# A minibinder for bacterial tryptophan–tRNA ligase

The binder covered a helical surface of a bacterial tryptophan–tRNA ligase, where exposed leucines, isoleucines and phenylalanines lay among lysines and an arginine. All structures and binding outcomes here were computed, and none was measured.

Target: MGSSYYYSSSKPGISNLLTIYSIFSDIPIAKIEKEFKGKGYKIFKEKLTQLLIEKLEPFRQKKKELENQQALLEKILENGRKRAQIIASQAMKKVRKNMGLGKI

Starting binder: MSKLDELFARLAALPGDHPEMAEITEGFEIMGEFQKSDAKSDEERKKAEEKMEKILEPFISGWADDDDDDDDDD

This is the structural model for those sequences.
Amino acid sequence: MGSSYYYSSSKPGISNLLTIYSIFSDIPIAKIEKEFKGKGYKIFKEKLTQLLIEKLEPFRQKKKELENQQALLEKILENGRKRAQIIASQAMKKVRKNMGLGKI
Amino acid sequence: MSKLDELFARLAALPGDHPEMAEITEGFEIMGEFQKSDAKSDEERKKAEEKMEKILEPFISGWADDDDDDDDDD
Repeated sequence: MGSSYYYSSSKPGISNLLTIYSIFSDIPIAKIEKEFKGKGYKIFKEKLTQLLIEKLEPFRQKKKELENQQALLEKILENGRKRAQIIASQAMKKVRKNMGLGKI
Repeated sequence: MSKLDELFARLAALPGDHPEMAEITEGFEIMGEFQKSDAKSDEERKKAEEKMEKILEPFISGWADDDDDDDDDD
């Protein structure tokens, strides 16, 4: 009868995948083992794949959103740089005058 | 090349005919990028990389190890 459950020191591959499943699902390993008891390694890997796609999808959506915002932000910063260059040029003009570098 | 870069290369080298694996690989890469961009110091960046290594290495090893297991439905 031996150790027929998924989590076993003699099967480090399945133990590693159970740990990953537990991390991403927030489900204790013991509960995962009970739900997948009697099911093959192939079925578990399929469920793990679905879980990971689901849990990693928000990161993909966030990256897409930031890329869109980055394009908009670049337009805003370009306009801001032009305005900042005008302000900086006028401030440098005042600094030169205050340092006595005025007219002859 | 960093250990994390090697792990992503190994992850991409897993069976290439599985579209779901490519999607997972991209997801892990993006997650790693966000964790590194959140780091405010070299120490925090190294911790973020180590966290990713602790996920990727067991995943790759466990995924590859399924060929040695004969409790599949065969």

The binder's second helix ran along target residues from Thr49 to Leu66, while its third reached target Gly13, Ile20 and Lys45. Each round was built on and compared with the baseline, the best design so far.

## Replacing Ile24

With methionine in place of binder Ile24, predicted affinity decreased sharply. Isoleucine had rested against target Thr49, Leu52 and Ile53, whereas the variant could not be placed reliably. This patch may favor a compact, branched side chain over a long, flexible one.

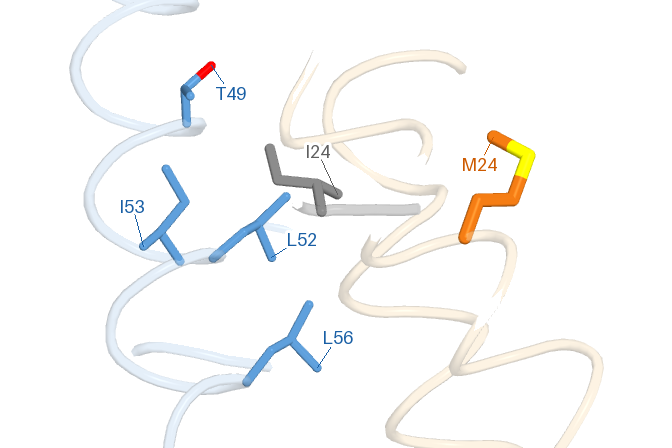
Methionine (orange) in place of Ile24 (gray), overlaid on the earlier pose beside target Thr49, Leu52 and Ile53 (blue). Here and below, any dashes link polar atoms that lie close in one sampled model; the text follows the consensus of the predictions, so the two can differ.

## Replacing Ile30

Aspartate in place of Ile30 was expected to reduce affinity greatly. Isoleucine had lain against target Phe59, Arg60 and Lys63, and no dependable pose remained. Despite the positive charges nearby, the site probably needed nonpolar surface.

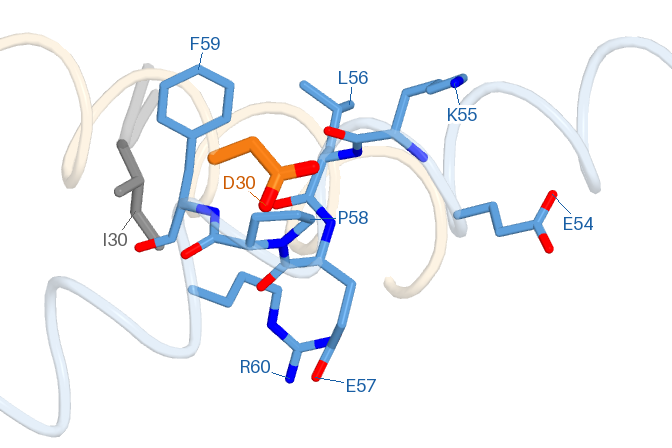
Aspartate in place of Ile30, overlaid on the earlier pose near target Phe59 and Arg60.

## Replacing Ile24

Valine in place of Ile24 left predicted affinity about the same. It kept all three of isoleucine's target partners, suggesting that the branched shape mattered more than the extra carbon. The starting design remained the baseline.

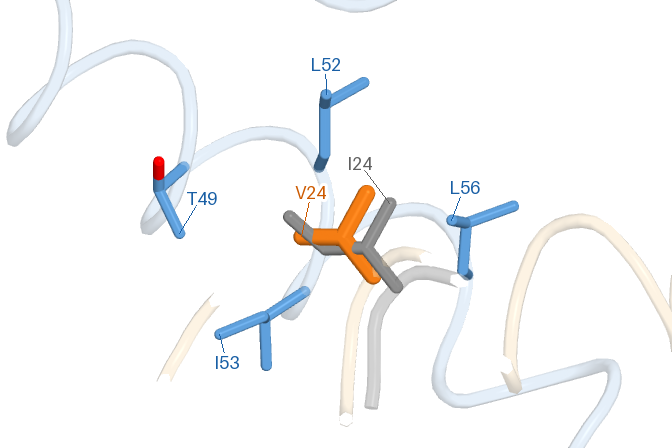
Valine in place of Ile24, with target Thr49, Leu52 and Ile53.

## Replacing Met31, Phe34, Ser41 and Asp65

Glutamine in place of Met31, valine in place of Phe34, glycine in place of Ser41 and alanine in place of Asp65 made no clear difference to predicted affinity. Glutamine kept target Leu56 and Phe59 but lost Phe24, valine kept target Phe59 and Lys62, and alanine gave up a hydrogen bond to target Gly13. The lost contacts were either dispensable or offset, and nothing was retained.

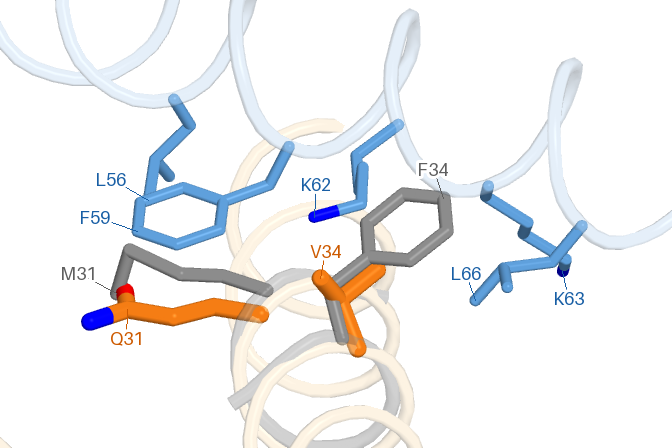
Valine in place of Phe34 and glutamine in place of Met31, with target Leu56, Phe59 and Lys62.

## Replacing Glu23, Ile24, Glu33 and Asp73

Aspartate in place of Glu23, serine in place of Ile24, tyrosine in place of Glu33 and serine in place of Asp73 gave a much weaker predicted binder. Its pose was uncertain. Only Ile24 had made substantial contact, so putting small, polar serine on its hydrophobic patch was the likeliest cause.

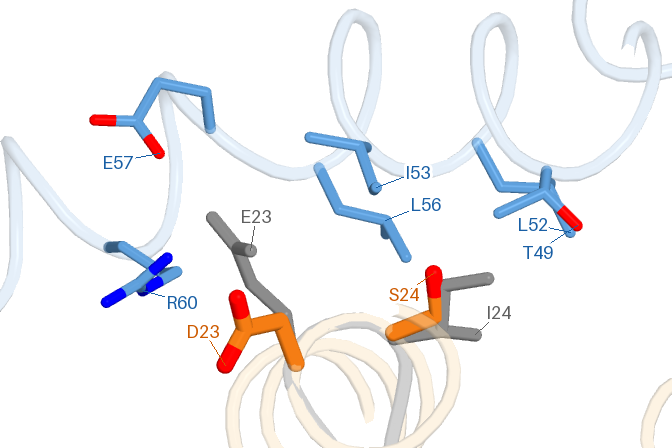
Serine in place of Ile24 and aspartate in place of Glu23, overlaid on the earlier pose near target Leu52 and Ile53.

## Replacing Pro19, Gly27, Pro58 and Asp66

Predicted affinity increased with alanine in place of Pro19, leucine in place of Gly27, histidine in place of Pro58 and leucine in place of Asp66. Leu27 reached target Ile53, Leu56 and Arg60, where glycine had offered little. His58 added target Thr19 and Ile20 to proline's contact with Asn16. Leu66 gained target Ile14 and Leu17, while binder Asp67 took over the salt bridge to target Lys45. Ala19 made no lasting contact.

Broader hydrophobic coverage plausibly helped, although no single replacement could be credited. All four entered the baseline.

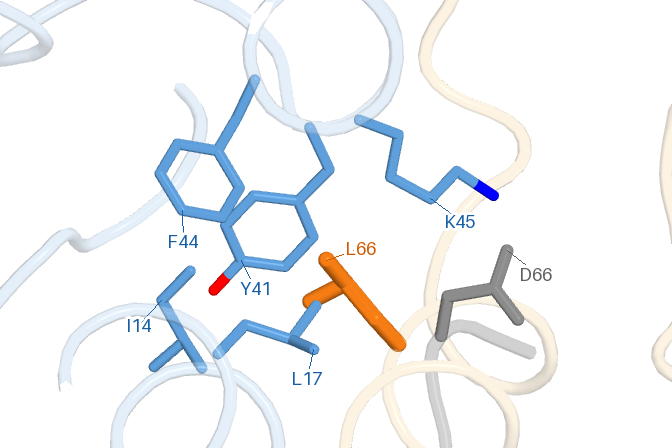
Leucine in place of Asp66, with target Ile14, Leu17, Tyr41 and Lys45.

## Replacing Leu27, Phe28, Met31 and Phe59

Valine in place of Leu27, tyrosine in place of Phe28, lysine in place of Met31 and valine in place of Phe59 were expected to reduce affinity severely. No reliable pose emerged. The original residues had covered target Ile20, Phe24, Leu52 and Leu56, a nonpolar stretch probably ill served by shrinking two side chains while adding a hydroxyl and a charge.

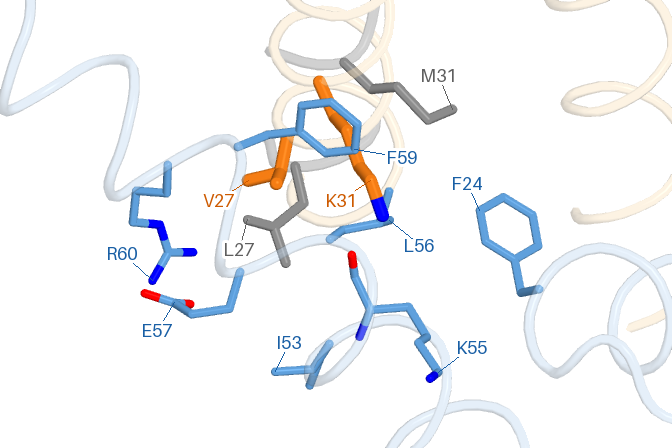
Valine in place of Leu27 and lysine in place of Met31, overlaid on the earlier pose near target Phe24, Leu56 and Phe59.

## Replacing Glu26, Leu27, Gly62 and Asp70

Serine in place of Glu26, methionine in place of Leu27, serine in place of Gly62 and valine in place of Asp70 caused a large decrease in predicted affinity. The variant had no trustworthy pose. It removed the acids paired with target Arg60 and Lys45, altered Leu27's packing, and added bulk near target Gly13 and Leu17. These effects could not be separated.

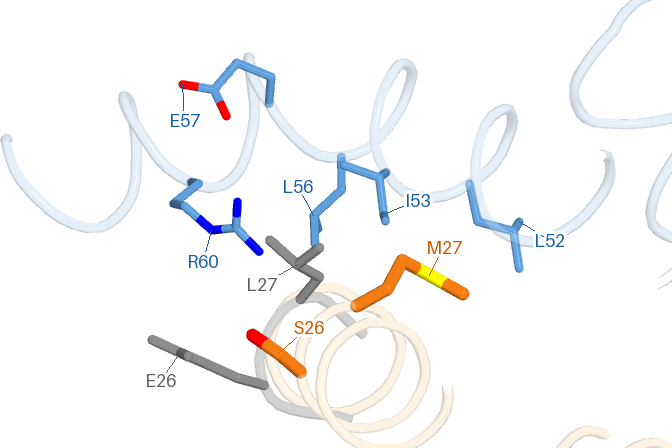
Methionine in place of Leu27 and serine in place of Glu26, with target Ile53, Leu56 and Arg60.

## Replacing Met1, Glu20, Asp38 and Asp74

Serine in place of Met1, alanine in place of Glu20, and glutamine in place of both Asp38 and Asp74 were expected to enhance affinity. Only Glu20 had steadily touched the target, at Thr49, which alanine merely grazed. The contacts did not explain the gain. All four were carried forward.

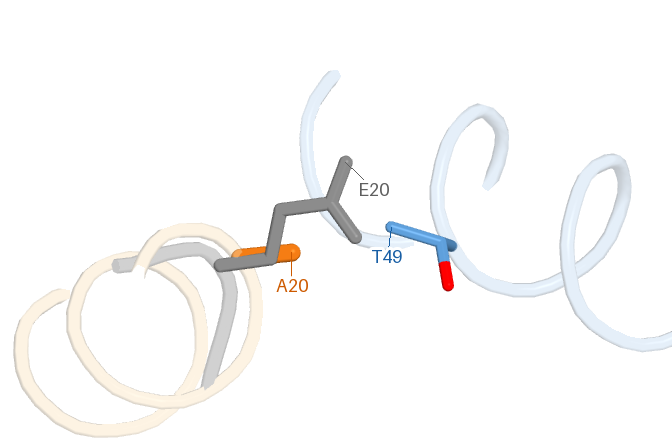
Alanine in place of Glu20, beside target Thr49.

## Replacing Ile24, Glu26, Lys51 and Trp63

With valine in place of Ile24, aspartate in place of Glu26, arginine in place of Lys51 and phenylalanine in place of Trp63, the design was expected to be a far weaker binder. The pose moved: Asp26 paired with target Arg81 instead of Arg60, and Phe63 met target Leu17 instead of Lys45. Valine had been tolerated alone, so losing tryptophan's hold on target Lys45 was one plausible cause.

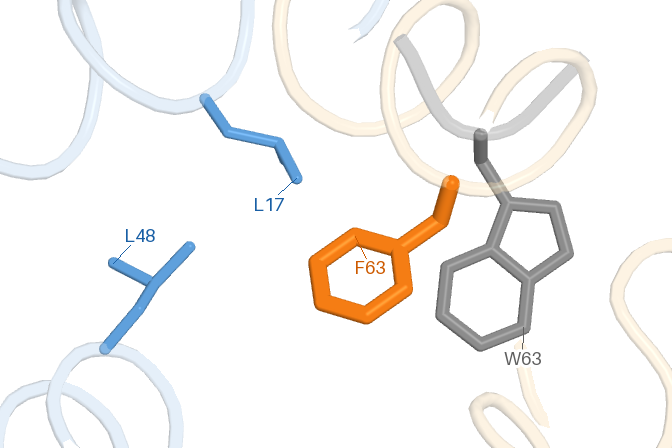
Phenylalanine in place of Trp63, with target Leu17 and Leu48 and the old binder overlaid on the new pose.

## Replacing Met31, Ile55, Phe59 and Ser61

Phenylalanine in place of Met31, proline in place of both Ile55 and Ser61, and leucine in place of Phe59 decreased predicted affinity steeply. No credible pose was found. Binder Ile55 and Phe59 had both covered target Ile20, and two prolines may have distorted the helix carrying them.

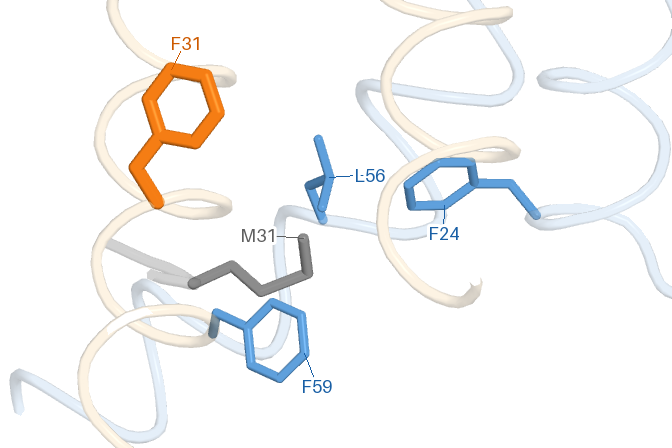
Phenylalanine in place of Met31, overlaid on the earlier pose near target Phe24, Leu56 and Phe59.

## Replacing Glu23, Phe59, Leu66 and Asp67

A much weaker binder was predicted with glutamine in place of Glu23, arginine in place of Phe59, isoleucine in place of Leu66 and leucine in place of Asp67. Its placement was unresolved. Arginine brought charge to a site lined by target Ile20, Leu48 and Leu52, and Leu67 could not pair with target Lys45. Either could have contributed.

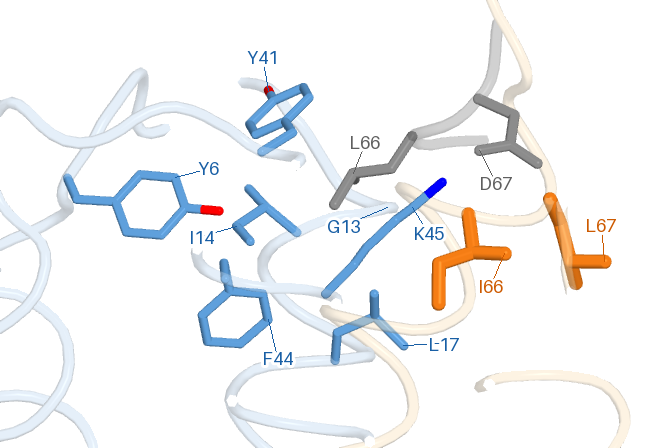
Isoleucine in place of Leu66 and leucine in place of Asp67, overlaid on the earlier pose near target Leu17, Tyr41 and Lys45.

## Replacing Phe34

Valine in place of Phe34 increased predicted affinity. It kept target Phe59, Lys62 and Leu66 and added Lys63, although binder Met31 lost target Phe24. The smaller side chain may have seated more closely. Earlier, among other replacements on the starting design, it had brought no net gain, but it now joined the baseline.

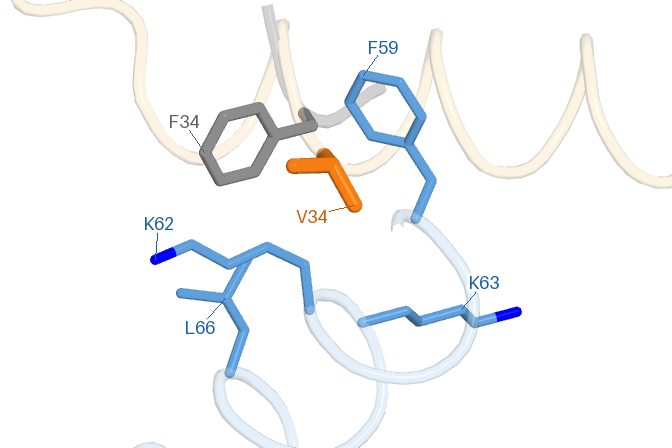
Valine in place of Phe34, with target Phe59, Lys62, Lys63 and Leu66.

## Replacing Ile30, Glu33, Asp65 and Asp70

Predicted affinity held steady with valine in place of Ile30, tyrosine in place of Glu33, serine in place of Asp65 and histidine in place of Asp70. Val30 lost target Arg60, Tyr33 traded a salt bridge with target Lys63 for packing, and Ser65 only brushed target Gly13. His70 formed hydrogen bonds with target Ser4 and Tyr41, possibly compensating. The baseline stood.

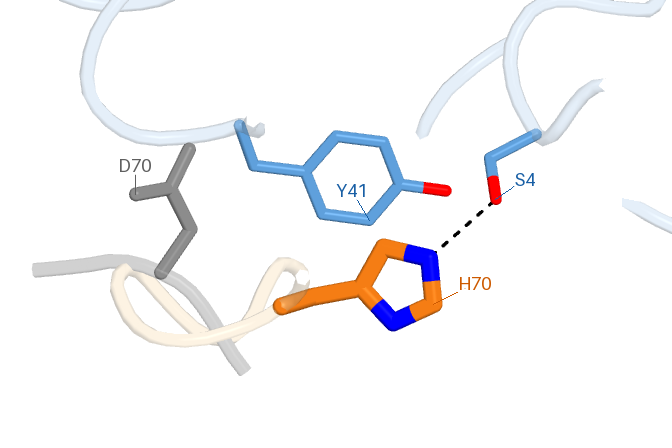
Histidine in place of Asp70, with target Ser4 and Tyr41.

## Replacing Glu26, Ile30, Gln38 and Phe59

Glutamine in place of Glu26, tyrosine in place of Ile30, leucine in place of Gln38 and isoleucine in place of Phe59 had little effect on predicted affinity and were not kept. Gln26 hydrogen-bonded to target Arg60, which binder Glu23 now engaged in a salt bridge. Tyr30 preserved isoleucine's contacts, while Ile59 retained only target Ile20. Positions 30 and 59 thus appeared to allow some variation in size.

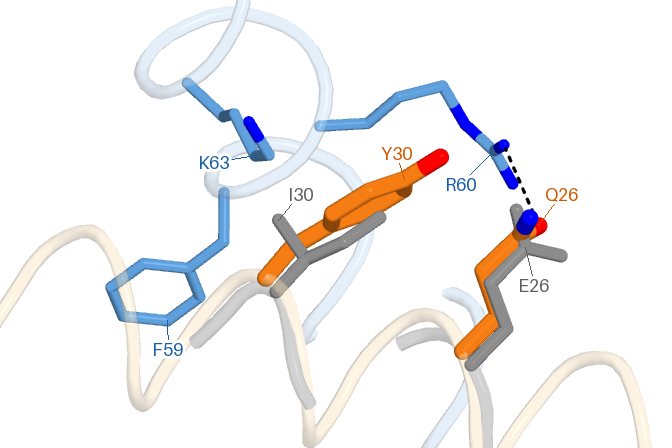
Tyrosine in place of Ile30 and glutamine in place of Glu26, with target Phe59, Arg60 and Lys63.

## Replacing Ile24, Met31, His58 and Trp63

Valine in place of Ile24, tryptophan in place of Met31, and asparagine in place of both His58 and Trp63 were expected to reduce affinity greatly. The binder shifted, with Val24 keeping only target Ile53, Asn58 losing target Thr19 and Asn63 scarcely reaching target Lys45. Both displaced designs had combined Val24 with the loss of Trp63, hinting that tryptophan anchored the pose without establishing it.

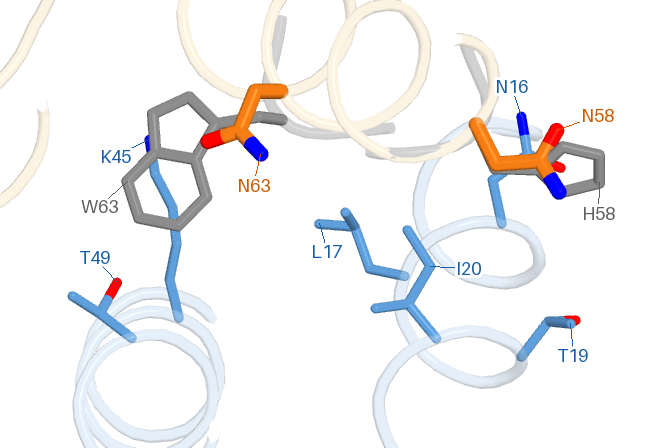
Asparagine in place of both His58 and Trp63, with target Asn16, Ile20 and Lys45.

## Replacing Glu26, Met31, Phe59 and Gln74

Serine in place of Glu26, glutamine in place of Met31, tyrosine in place of Phe59 and lysine in place of Gln74 left predicted affinity, and the baseline, unchanged. Tyrosine preserved the ring's contacts with target Ile20, Leu48 and Leu52, while Gln31 kept only target Phe59. The salt bridge from position 26 to target Arg60 vanished, so it appeared nonessential.

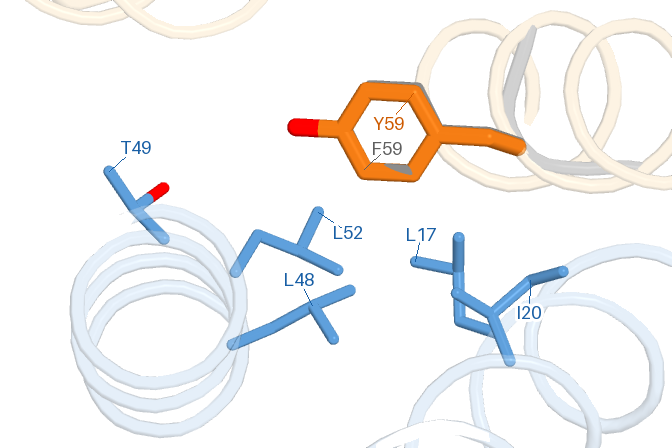
Tyrosine in place of Phe59, with target Ile20, Leu48 and Leu52.

## Replacing Ser61

Asparagine in place of Ser61 was predicted to bind about as well and was not adopted. Both side chains only skimmed target Asn16, consistent with a peripheral position.

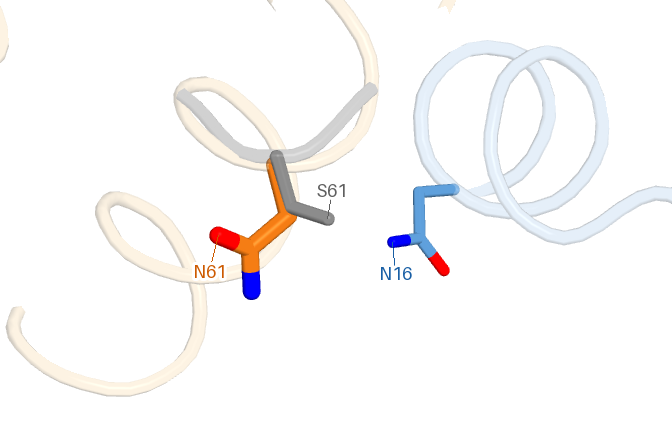
Asparagine in place of Ser61, beside target Asn16.

## Replacing Lys46, His58, Asp65 and Asp72

Arginine in place of Lys46, leucine in place of His58, and alanine in place of both Asp65 and Asp72 produced no appreciable change in predicted affinity. Leu58 kept target Asn16 and Ile20 but lost Thr19. The hydrogen bond to target Gly13 disappeared, while binder Ser61 gained one to target Asn16, perhaps balancing it. The baseline stayed.

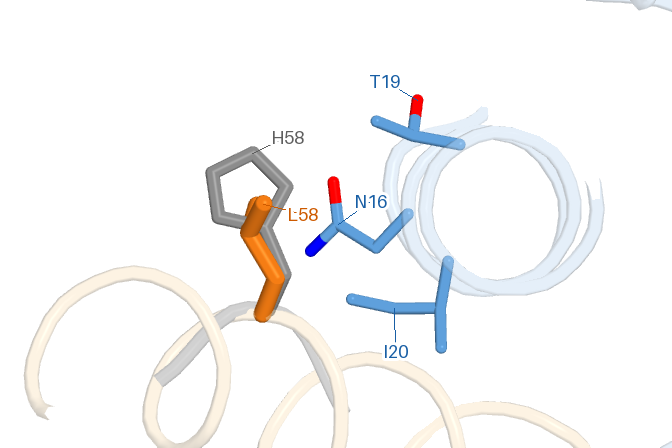
Leucine in place of His58, with target Asn16, Thr19 and Ile20.

## What this target wants

The best design combined Ser1, Ala19, Ala20, Leu27, Val34, Gln38, His58, Leu66 and Gln74. It had a confidently modelled interface and was expected to be a much stronger binder than the start.

Final binder: SSKLDELFARLAALPGDHAAMAEITELFEIMGEVQKSQAKSDEERKKAEEKMEKILEHFISGWADLDDDDDDDQ

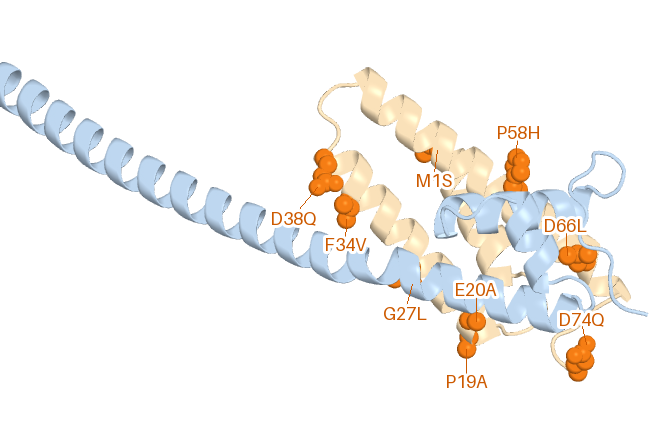
The final complex, with the target pale blue, the binder pale orange and side chains differing from the start as orange spheres.

The predictions favored a hydrophobic face on the binder's second helix: isoleucine or valine at 24, with Leu27 and Phe28, over target Leu52, Ile53 and Leu56. Against target Phe59, they favored nonpolar surface at binder position 30 and a compact valine at 34, while 31 accepted methionine or glutamine.

On the third helix, the favored design set binder Ile55, His58 and Phe59 around target Ile20, with tyrosine or isoleucine tolerated at 59. Binder Trp63, Leu66 and Asp67 surrounded target Lys45, and the leucine also covered target Ile14 and Leu17. Polar contacts from binder positions 26, 33 and 65 were negotiable.

The predictions argued most directly against methionine at binder position 24 and aspartate at 30. Less certainly, since these came in groups, they disfavored serine at 24, positive charge at 31 or 59, new prolines in the third helix, and replacing Leu27 or Trp63.